The target is a SpoIIAA-like protein from Rufibacter.

Target sequence: MTFRIIDTGMVTIARNPFYQLRVEETENRLYIIIKGAWDTQQELSHYAGHIKEALAILHPGFSILCDMREMGECSAAVQEIFLNVQRMIMAAGVDQIAEVHTLHNPGSEMAIELAKESKIPLNIFDSPEDALAWLSDLPTQP

Starting nanobody, numbered sequentially along the chain: QVQLQESGGGLVQPGGSLRLSCAASGTLSDILEMGWYRQAPGKERELVASILLPGSTEYAESVEGRFTISRDNVKNTLYLQMNSLKPEDTAMYYCRDEDHDSWGQGTQVTVSS

Predicted complex (target, then binder):
């Protein structure tokens, strides 16, 4: 995508058919939309790099809203990439992560298991409105 | 799957204004990001403006300061206010549910010189 977008306080890191990454600088928040059927090669080759770009803009204590409702099947290779990204996110000092899932989604068990291994502070919601409200209502950390 | 229907297009003179509406069949607050795109004859479809659920917006440089995107989550409607229209704004305008890659059928905007 080669057009230019002028935005106040928001940075678009990636926008493609498989994911979008946007940083809202004023809120110190990363927005992730994950969708489509993730392949182990072409679609994923840049994801970890784009996460690194987003983390360079954020400050420790940032929050994440990640919408995974449209995510397709997830191979073991994709799970390793998610785990690696979660470790990068933890190292960057994330405060809270809200993930939005579809009810009865088989990926919810996977998300819980990955969160146990990476120790990300994961909270699960079934709507982006509830996830956003929860993140916005969090008390300020001392 | 949310269905989208645009309205409000038409023929307008340069310098005029139009307000496009995009009615969503579902709950708009379930959609994290909505956008307006346009496609002029012989050109690729391009992003015009987008809006996130908390209200943050992005605009193409060519429309910054002239167009305003907004969303009404109660009425389940996305809007594009277009002011100071130019012949270059002539295109078919589409709304898009960015979460689900769903498109409306489009509404024509024609700015005649």

All structures and outcomes here are computed predictions, plausible but not checked by experiment.

## Mutant 1: Leu32Tyr, Ser56Gln, Asp101Arg

In the starting nanobody, the first baseline, Leu32 (CDR1) rests against target Tyr31, Ile33 and Leu65. Ser56 (CDR2) touches target Met10 and hydrogen-bonds to Glu24, while Asp101 (CDR3) pairs with target Lys35. With all three changed, predicted affinity is far lower. No reliable binding pose emerges. Arginine may repel Lys35, but the effects cannot be separated.

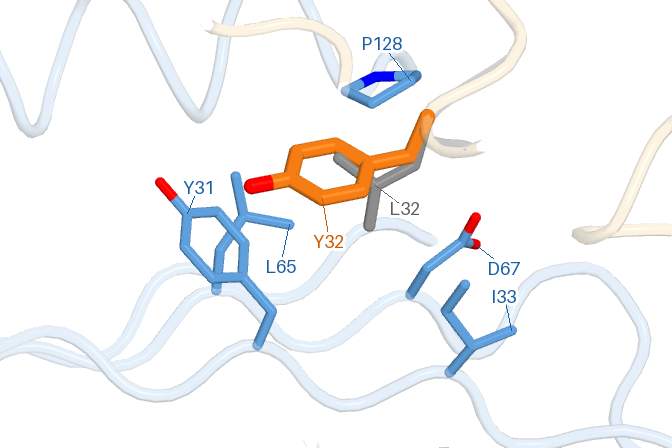
Leu32Tyr overlaid on the baseline pose, with the old side chain gray, the new one orange, and target residues including Tyr31, Ile33 and Leu65 blue. Each close-up shows one of several predicted models, with close polar atoms joined by dashes; a bond that most other predictions lack is treated as absent in the text.

## Mutant 2: Glu58His

Glu58 in CDR2 forms salt bridges with target Arg15 and Arg22 and a hydrogen bond with Thr12. Histidine is expected to hurt badly, and the nanobody can no longer be placed with confidence. A mostly neutral ring is probably a poor substitute for a carboxylate beside these arginines.

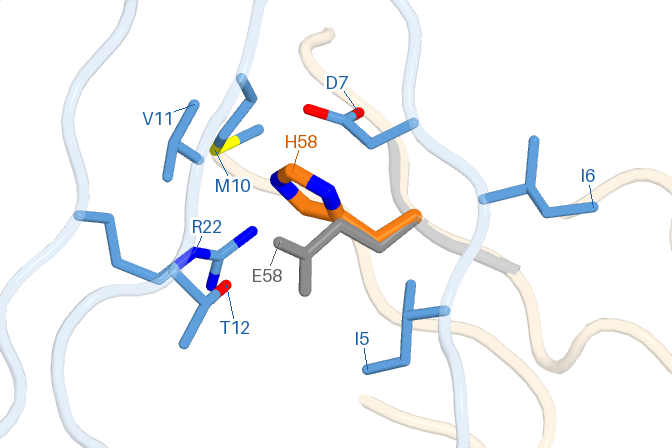
Glu58His overlaid on the baseline pose, near target Met10, Thr12 and Arg22.

## Mutant 3: Ser29Val, Ile31Val, Asp101Glu

In CDR1, Ser29 hydrogen-bonds to target Glu129, and Ile31 grazes target Pro128. Binder Asp101 pairs with target Lys35. The calculation strongly disfavors this combination and leaves its pose uncertain. Losing the serine hydroxyl could contribute, though no change is tested alone.

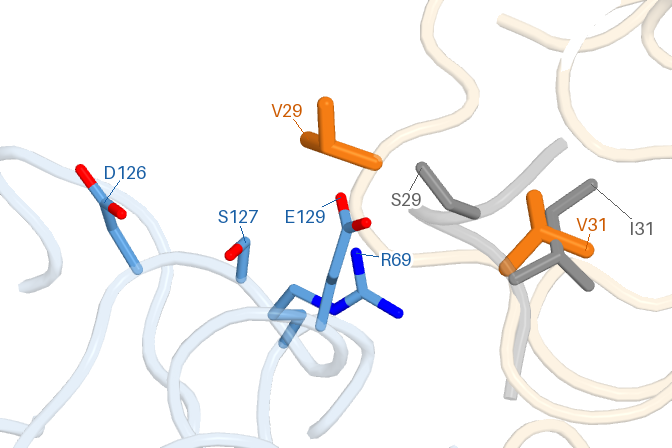
Ser29Val and Ile31Val overlaid on the baseline pose, with target Arg69, Ser127 and Glu129.

## Mutant 4: Thr57Ser

Thr57 in CDR2 only brushes target Asp7, Thr8 and Met10. Removing its methyl group gives much lower predicted affinity, with no dependable pose. Such light contacts do not explain so large a loss.

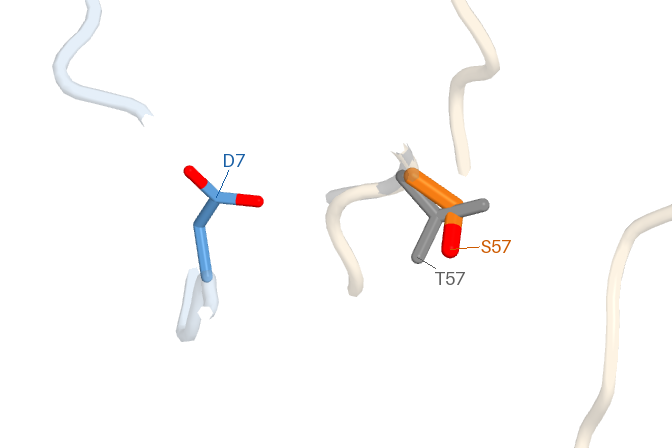
Thr57Ser overlaid on the baseline pose, beside target Asp7.

## Mutant 5: Leu53Asp

Leu53 in CDR2 lies against Pro128, Glu129 and Leu132 on a target helix. Aspartate is heavily disfavored by the calculation. The model finds no convincing complex, plausibly because the change removes hydrophobic contact and brings a negative charge close to Glu129.

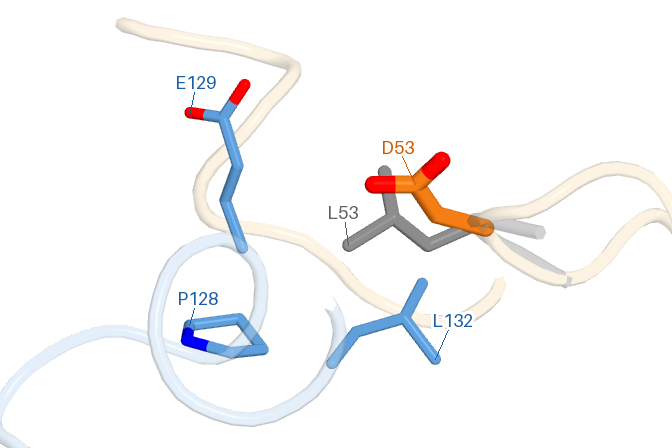
Leu53Asp overlaid on the baseline pose, facing target Pro128, Glu129 and Leu132.

## Mutant 6: Pro54Ser

The next CDR2 residue, Pro54, touches target Leu132. Predicted affinity is higher with serine, and this mutant becomes the baseline. Ser54 keeps the Leu132 contact and adds a hydrogen bond to target Glu24. Proline has no donor to offer that carboxylate, so the new bond is a likely source of the gain.

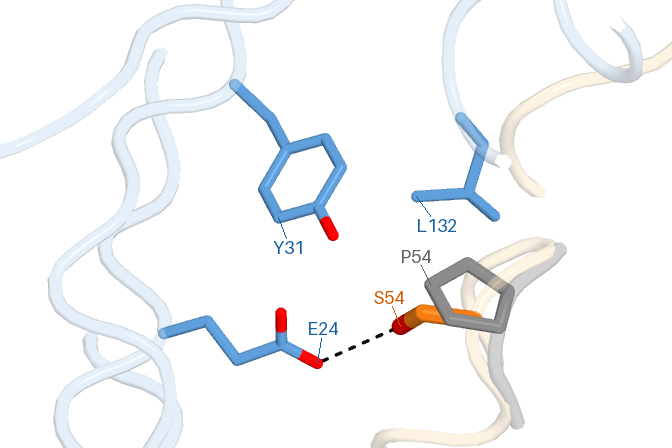
Pro54Ser with target Glu24, Tyr31 and Leu132.

## Mutant 7: Leu32Phe

Binder Leu32 sits on the hydrophobic strand residues Tyr31, Ile33 and Leu65 of the target. On this baseline, phenylalanine is expected to hurt severely. Its pose is too uncertain to assign contacts. The ring suits a nonpolar patch chemically, so the difficulty may be fitting it among the present binder neighbours.

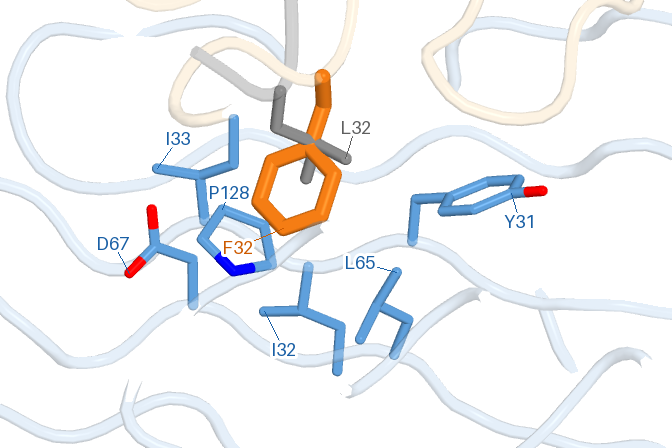
Leu32Phe among target residues including Tyr31, Ile33 and Leu65.

## Mutant 8: Ser54Ile

The recently introduced Ser54 hydrogen-bonds to target Glu24 and contacts Leu132. With isoleucine, predicted affinity is far lower and no trustworthy pose remains. The branched side chain cannot bond to Glu24 and may crowd the site, consistent with a preference for something small and polar.

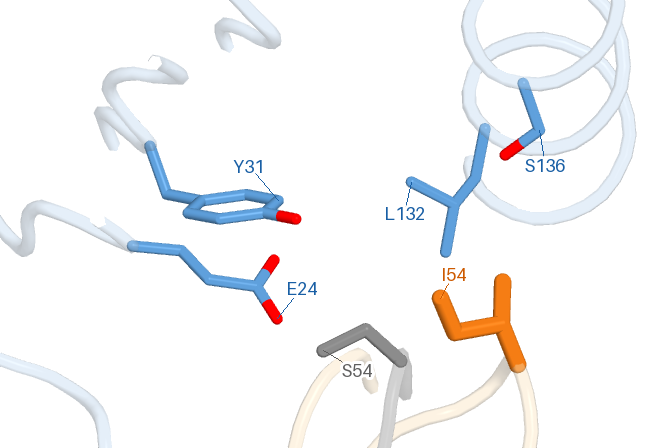
Ser54Ile with target Glu24, Tyr31, Leu132 and Ser136.

## Mutant 9: His100Tyr

His100 in CDR3 leans on target Glu70 and hydrogen-bonds to it. The calculation disfavors tyrosine here. Tyr100 still touches Glu70, but the hydrogen bond disappears and the nanobody shifts. Binder Glu58 loses its links to target Thr12 and Arg15, while binder Asp99 gives up its salt bridge with target Arg69 and meets Ile33. The cost may come largely from this rearrangement.

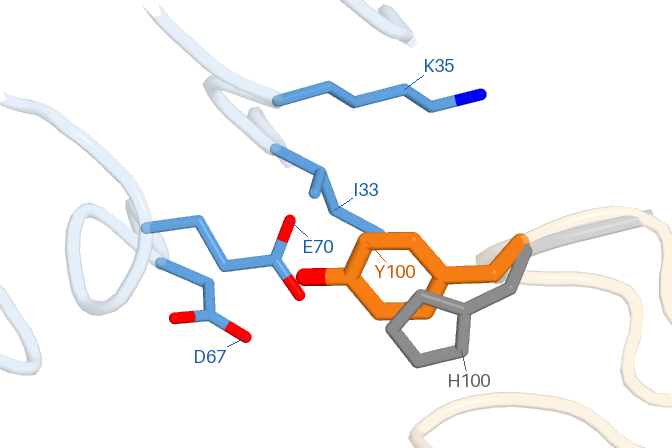
His100Tyr, with the baseline overlaid on the new pose, near target Ile33, Lys35, Asp67 and Glu70.

## Mutant 10: Asp99Ser

Asp99 in CDR3 forms a salt bridge with target Arg69 but also sits close to the negative Asp67. Serine is expected to help, and it joins Ser54 in the baseline. Ser99 hydrogen-bonds to Asp67, probably turning a repulsion into an attraction. Binder Asp30 takes over the pairing with Arg69, binder Leu32 reaches target Pro128, and Ser54 loses contact with target Leu132.

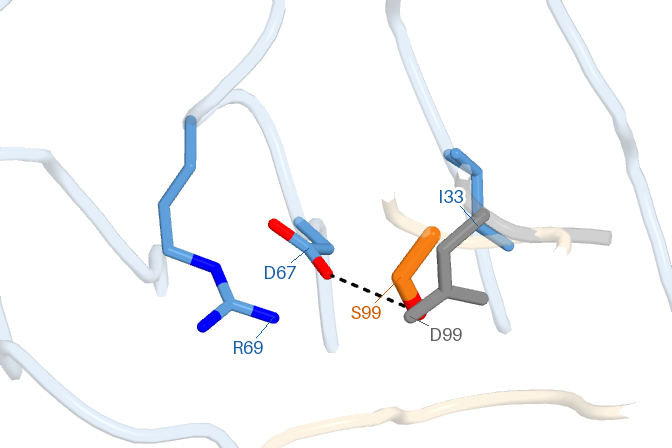
Asp99Ser with target Ile33, Asp67 and Arg69.

## Mutant 11: Ser56Gly

Binder Ser56 contacts target Met10 and Glu24, hydrogen-bonding to the latter. Predicted affinity is essentially unchanged with glycine, so the baseline keeps serine. Gly56 hardly reaches either residue, but binder Ser54 gains a hydrogen bond to target Tyr31 and regains Leu132, which may compensate.

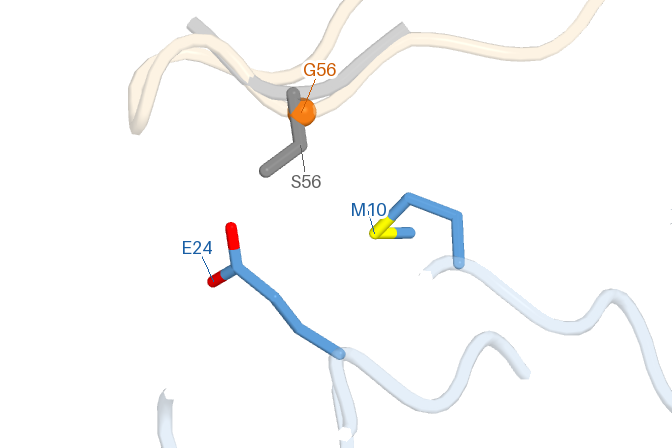
Ser56Gly beside target Met10 and Glu24.

## Mutant 12: Ser50Ala

Ser50 in CDR2 makes only glancing contact with target Arg15. Alanine is about neutral in the calculation and is not carried forward. It skims target Met10 and Arg15, suggesting that the hydroxyl contributes little on this baseline.

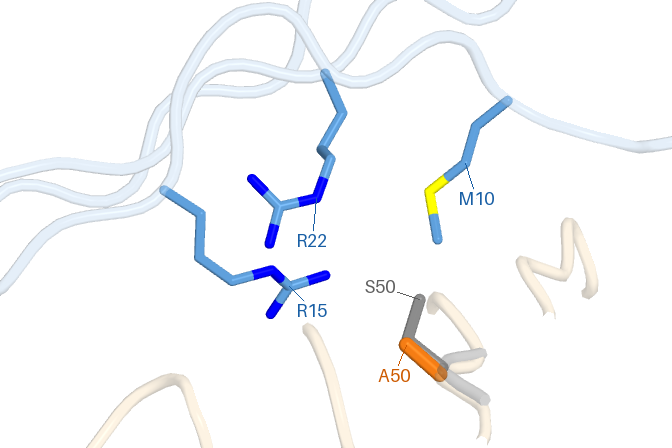
Ser50Ala with target Met10, Arg15 and Arg22.

## Mutant 13: Ser50His

The same serine, at the edge of target Arg15, now becomes a larger histidine. Predicted affinity is lower. His50 lies against target Arg22 and hydrogen-bonds to it, but binder Glu33 and Glu98 lose their salt bridges with Arg15. The ring appears to disturb a charge network worth more than the contact it adds.

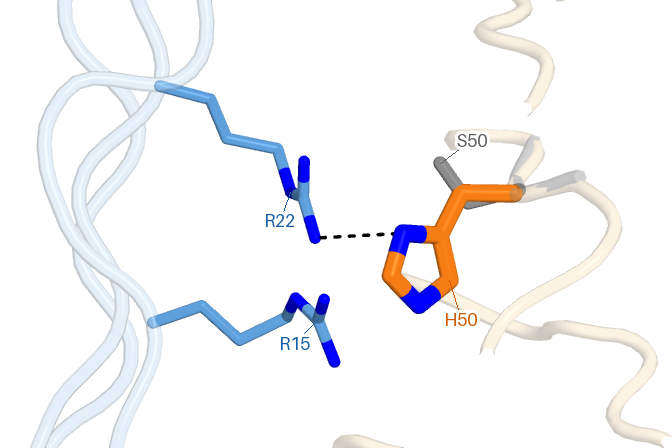
Ser50His with target Arg15 and Arg22.

## Mutant 14: Leu52Ala

Leu52 in CDR2 nestles against target Met10 and Tyr31. Shortening it to alanine is expected to hurt greatly. Ala52 makes no consistent contact with the target, and binder Ser54 loses its hydrogen bond to target Glu24. Leucine probably both covers hydrophobic surface and helps position the loop.

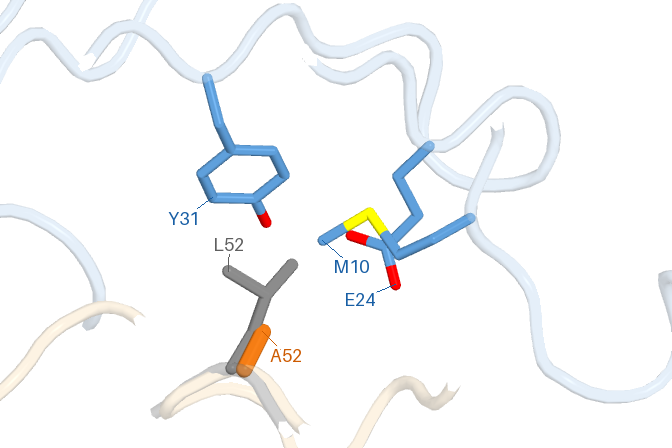
Leu52Ala with target Met10, Glu24 and Tyr31.

## Mutant 15: Asp30Glu, Ser50Glu, Glu98Thr

Asp30 (CDR1) holds target Arg69 through a backbone hydrogen bond and a salt bridge, and binder Ser50 grazes target Arg15. Glu98 (CDR3) pairs with that same Arg15 and hydrogen-bonds to target Gln20. Together the changes are strongly disfavored by the calculation.

Glu30 keeps the Arg69 links but approaches the like charge of target Glu129. Glu50 pairs with target Arg15 and Arg22, while Thr98 makes only a backbone hydrogen bond to target Lys35. Binder Leu32 also leaves target Pro128. Repulsion and the lost Glu98 contacts may outweigh the new salt bridges, though no single cause is isolated.

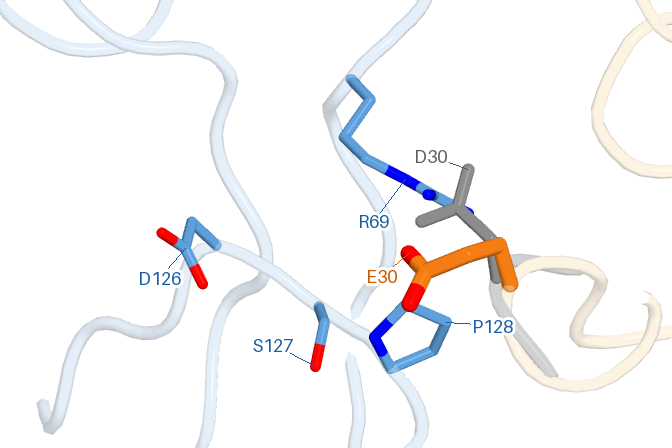
Asp30Glu with target Arg69, Asp126, Ser127 and Pro128.

## Mutant 16: Leu32Phe, Leu53Ile, His100Tyr

Binder Leu32 now touches target Tyr31, Ile33, Leu65 and Pro128. Binder Leu53 meets target Pro128, Glu129 and Leu132, and His100 rests on target Glu70. Predicted affinity is higher for the combination, and all three changes enter the baseline.

Phe32 keeps leucine's contacts and extends to target Ile32 and Asp67. Ile53 retains Pro128 and Leu132 but leaves Glu129, whose backbone now hydrogen-bonds to that of binder Ser29. Tyr100 stays on Glu70. Binder Ser54 gains contact with target Tyr31, while binder Asp30 loses its salt bridge with target Arg69.

Leu32Phe and His100Tyr are each disfavored alone on the earlier baseline containing Asp99. Ile53, Ser99 or the pairing of the two aromatic changes may let the loops settle differently, but these mutants cannot distinguish the possibilities.

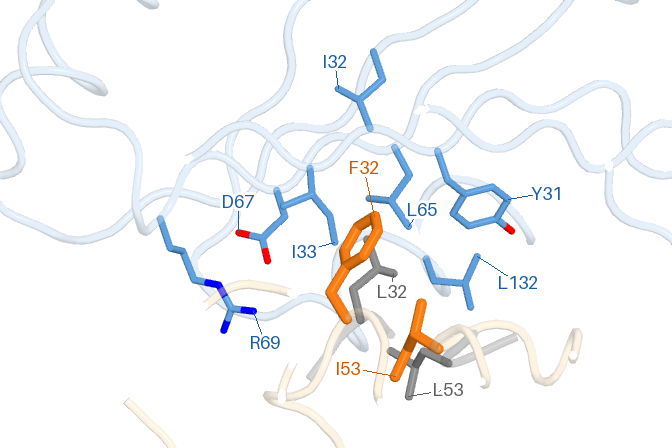
Leu32Phe and Leu53Ile with target residues including Tyr31, Ile33, Leu65 and Leu132.

## Mutant 17: Glu33Tyr, Leu52Phe, Arg96Lys

Glu33 (CDR1) forms salt bridges with target Arg15 and Arg22. Binder Leu52 covers target Met10 and Tyr31, and Arg96 (CDR3) sits near the similarly charged target Lys35. This set is expected to hurt substantially, so the baseline stands.

Tyr33 hydrogen-bonds to the arginines and also touches target Gln20 and Ile33. Phe52 adds contact with Arg22, Lys96 remains near Lys35, and binder Tyr100 reaches target Arg69. However, binder Ser29 loses its backbone bond to target Glu129, framework Leu47 leaves Arg15, and binder Ser50 loses a hydrogen bond to Arg22. The extra packing may fail to repay the lost charge pairing, though any of the changes could be responsible.

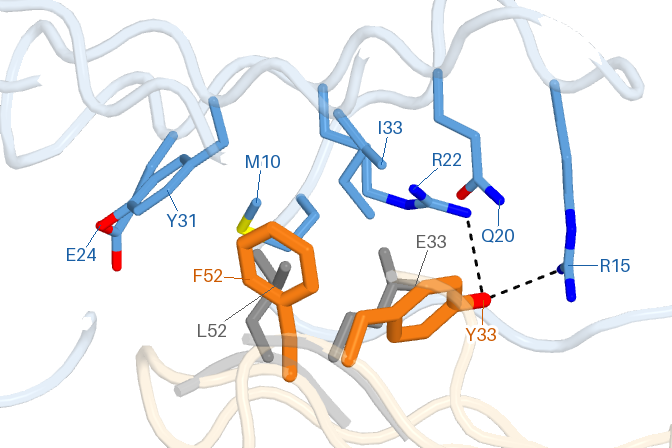
Glu33Tyr and Leu52Phe with target residues including Met10, Arg15, Arg22 and Tyr31.

## What the predictions favor

The best design is mutant 16, which carries Leu32Phe, Leu53Ile, Pro54Ser, Asp99Ser and His100Tyr. Its predicted affinity is far higher than that of the starting nanobody, and its interface is modelled with confidence.

Final sequence: QVQLQESGGGLVQPGGSLRLSCAASGTLSDIFEMGWYRQAPGKERELVASILISGSTEYAESVEGRFTISRDNVKNTLYLQMNSLKPEDTAMYYCRDESYDSWGQGTQVTVSS

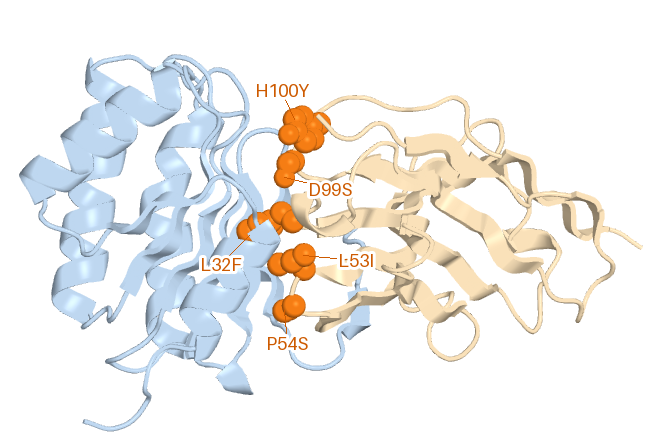
The final complex, with the target pale blue, the nanobody pale orange and side chains that differ from the start as orange spheres.

The predictions favor hydrophobic side chains at binder positions 32, 52 and 53, covering target Met10, Tyr31, Ile33, Leu65, Pro128 and Leu132. Alanine at 52 and aspartate at 53 are best avoided. The binder's Phe32 and Tyr100 are favored only in the combination that includes Ile53 and Ser99.

Around target Arg15 and Arg22, the preferred binder keeps glutamates at 33, 58 and 98, with the clearest evidence at 58, and a small residue at 50. It also retains Asp101 opposite target Lys35, and Thr57, whose importance is unexplained. Binder position 56 tolerates glycine.

Beside target Glu24 and Asp67, the calculation favors small hydrogen-bond donors, namely serines at binder positions 54 and 99. It generally disfavors acids placed next to the target's acids, and bulk that adds contact at the expense of the arginine salt bridges.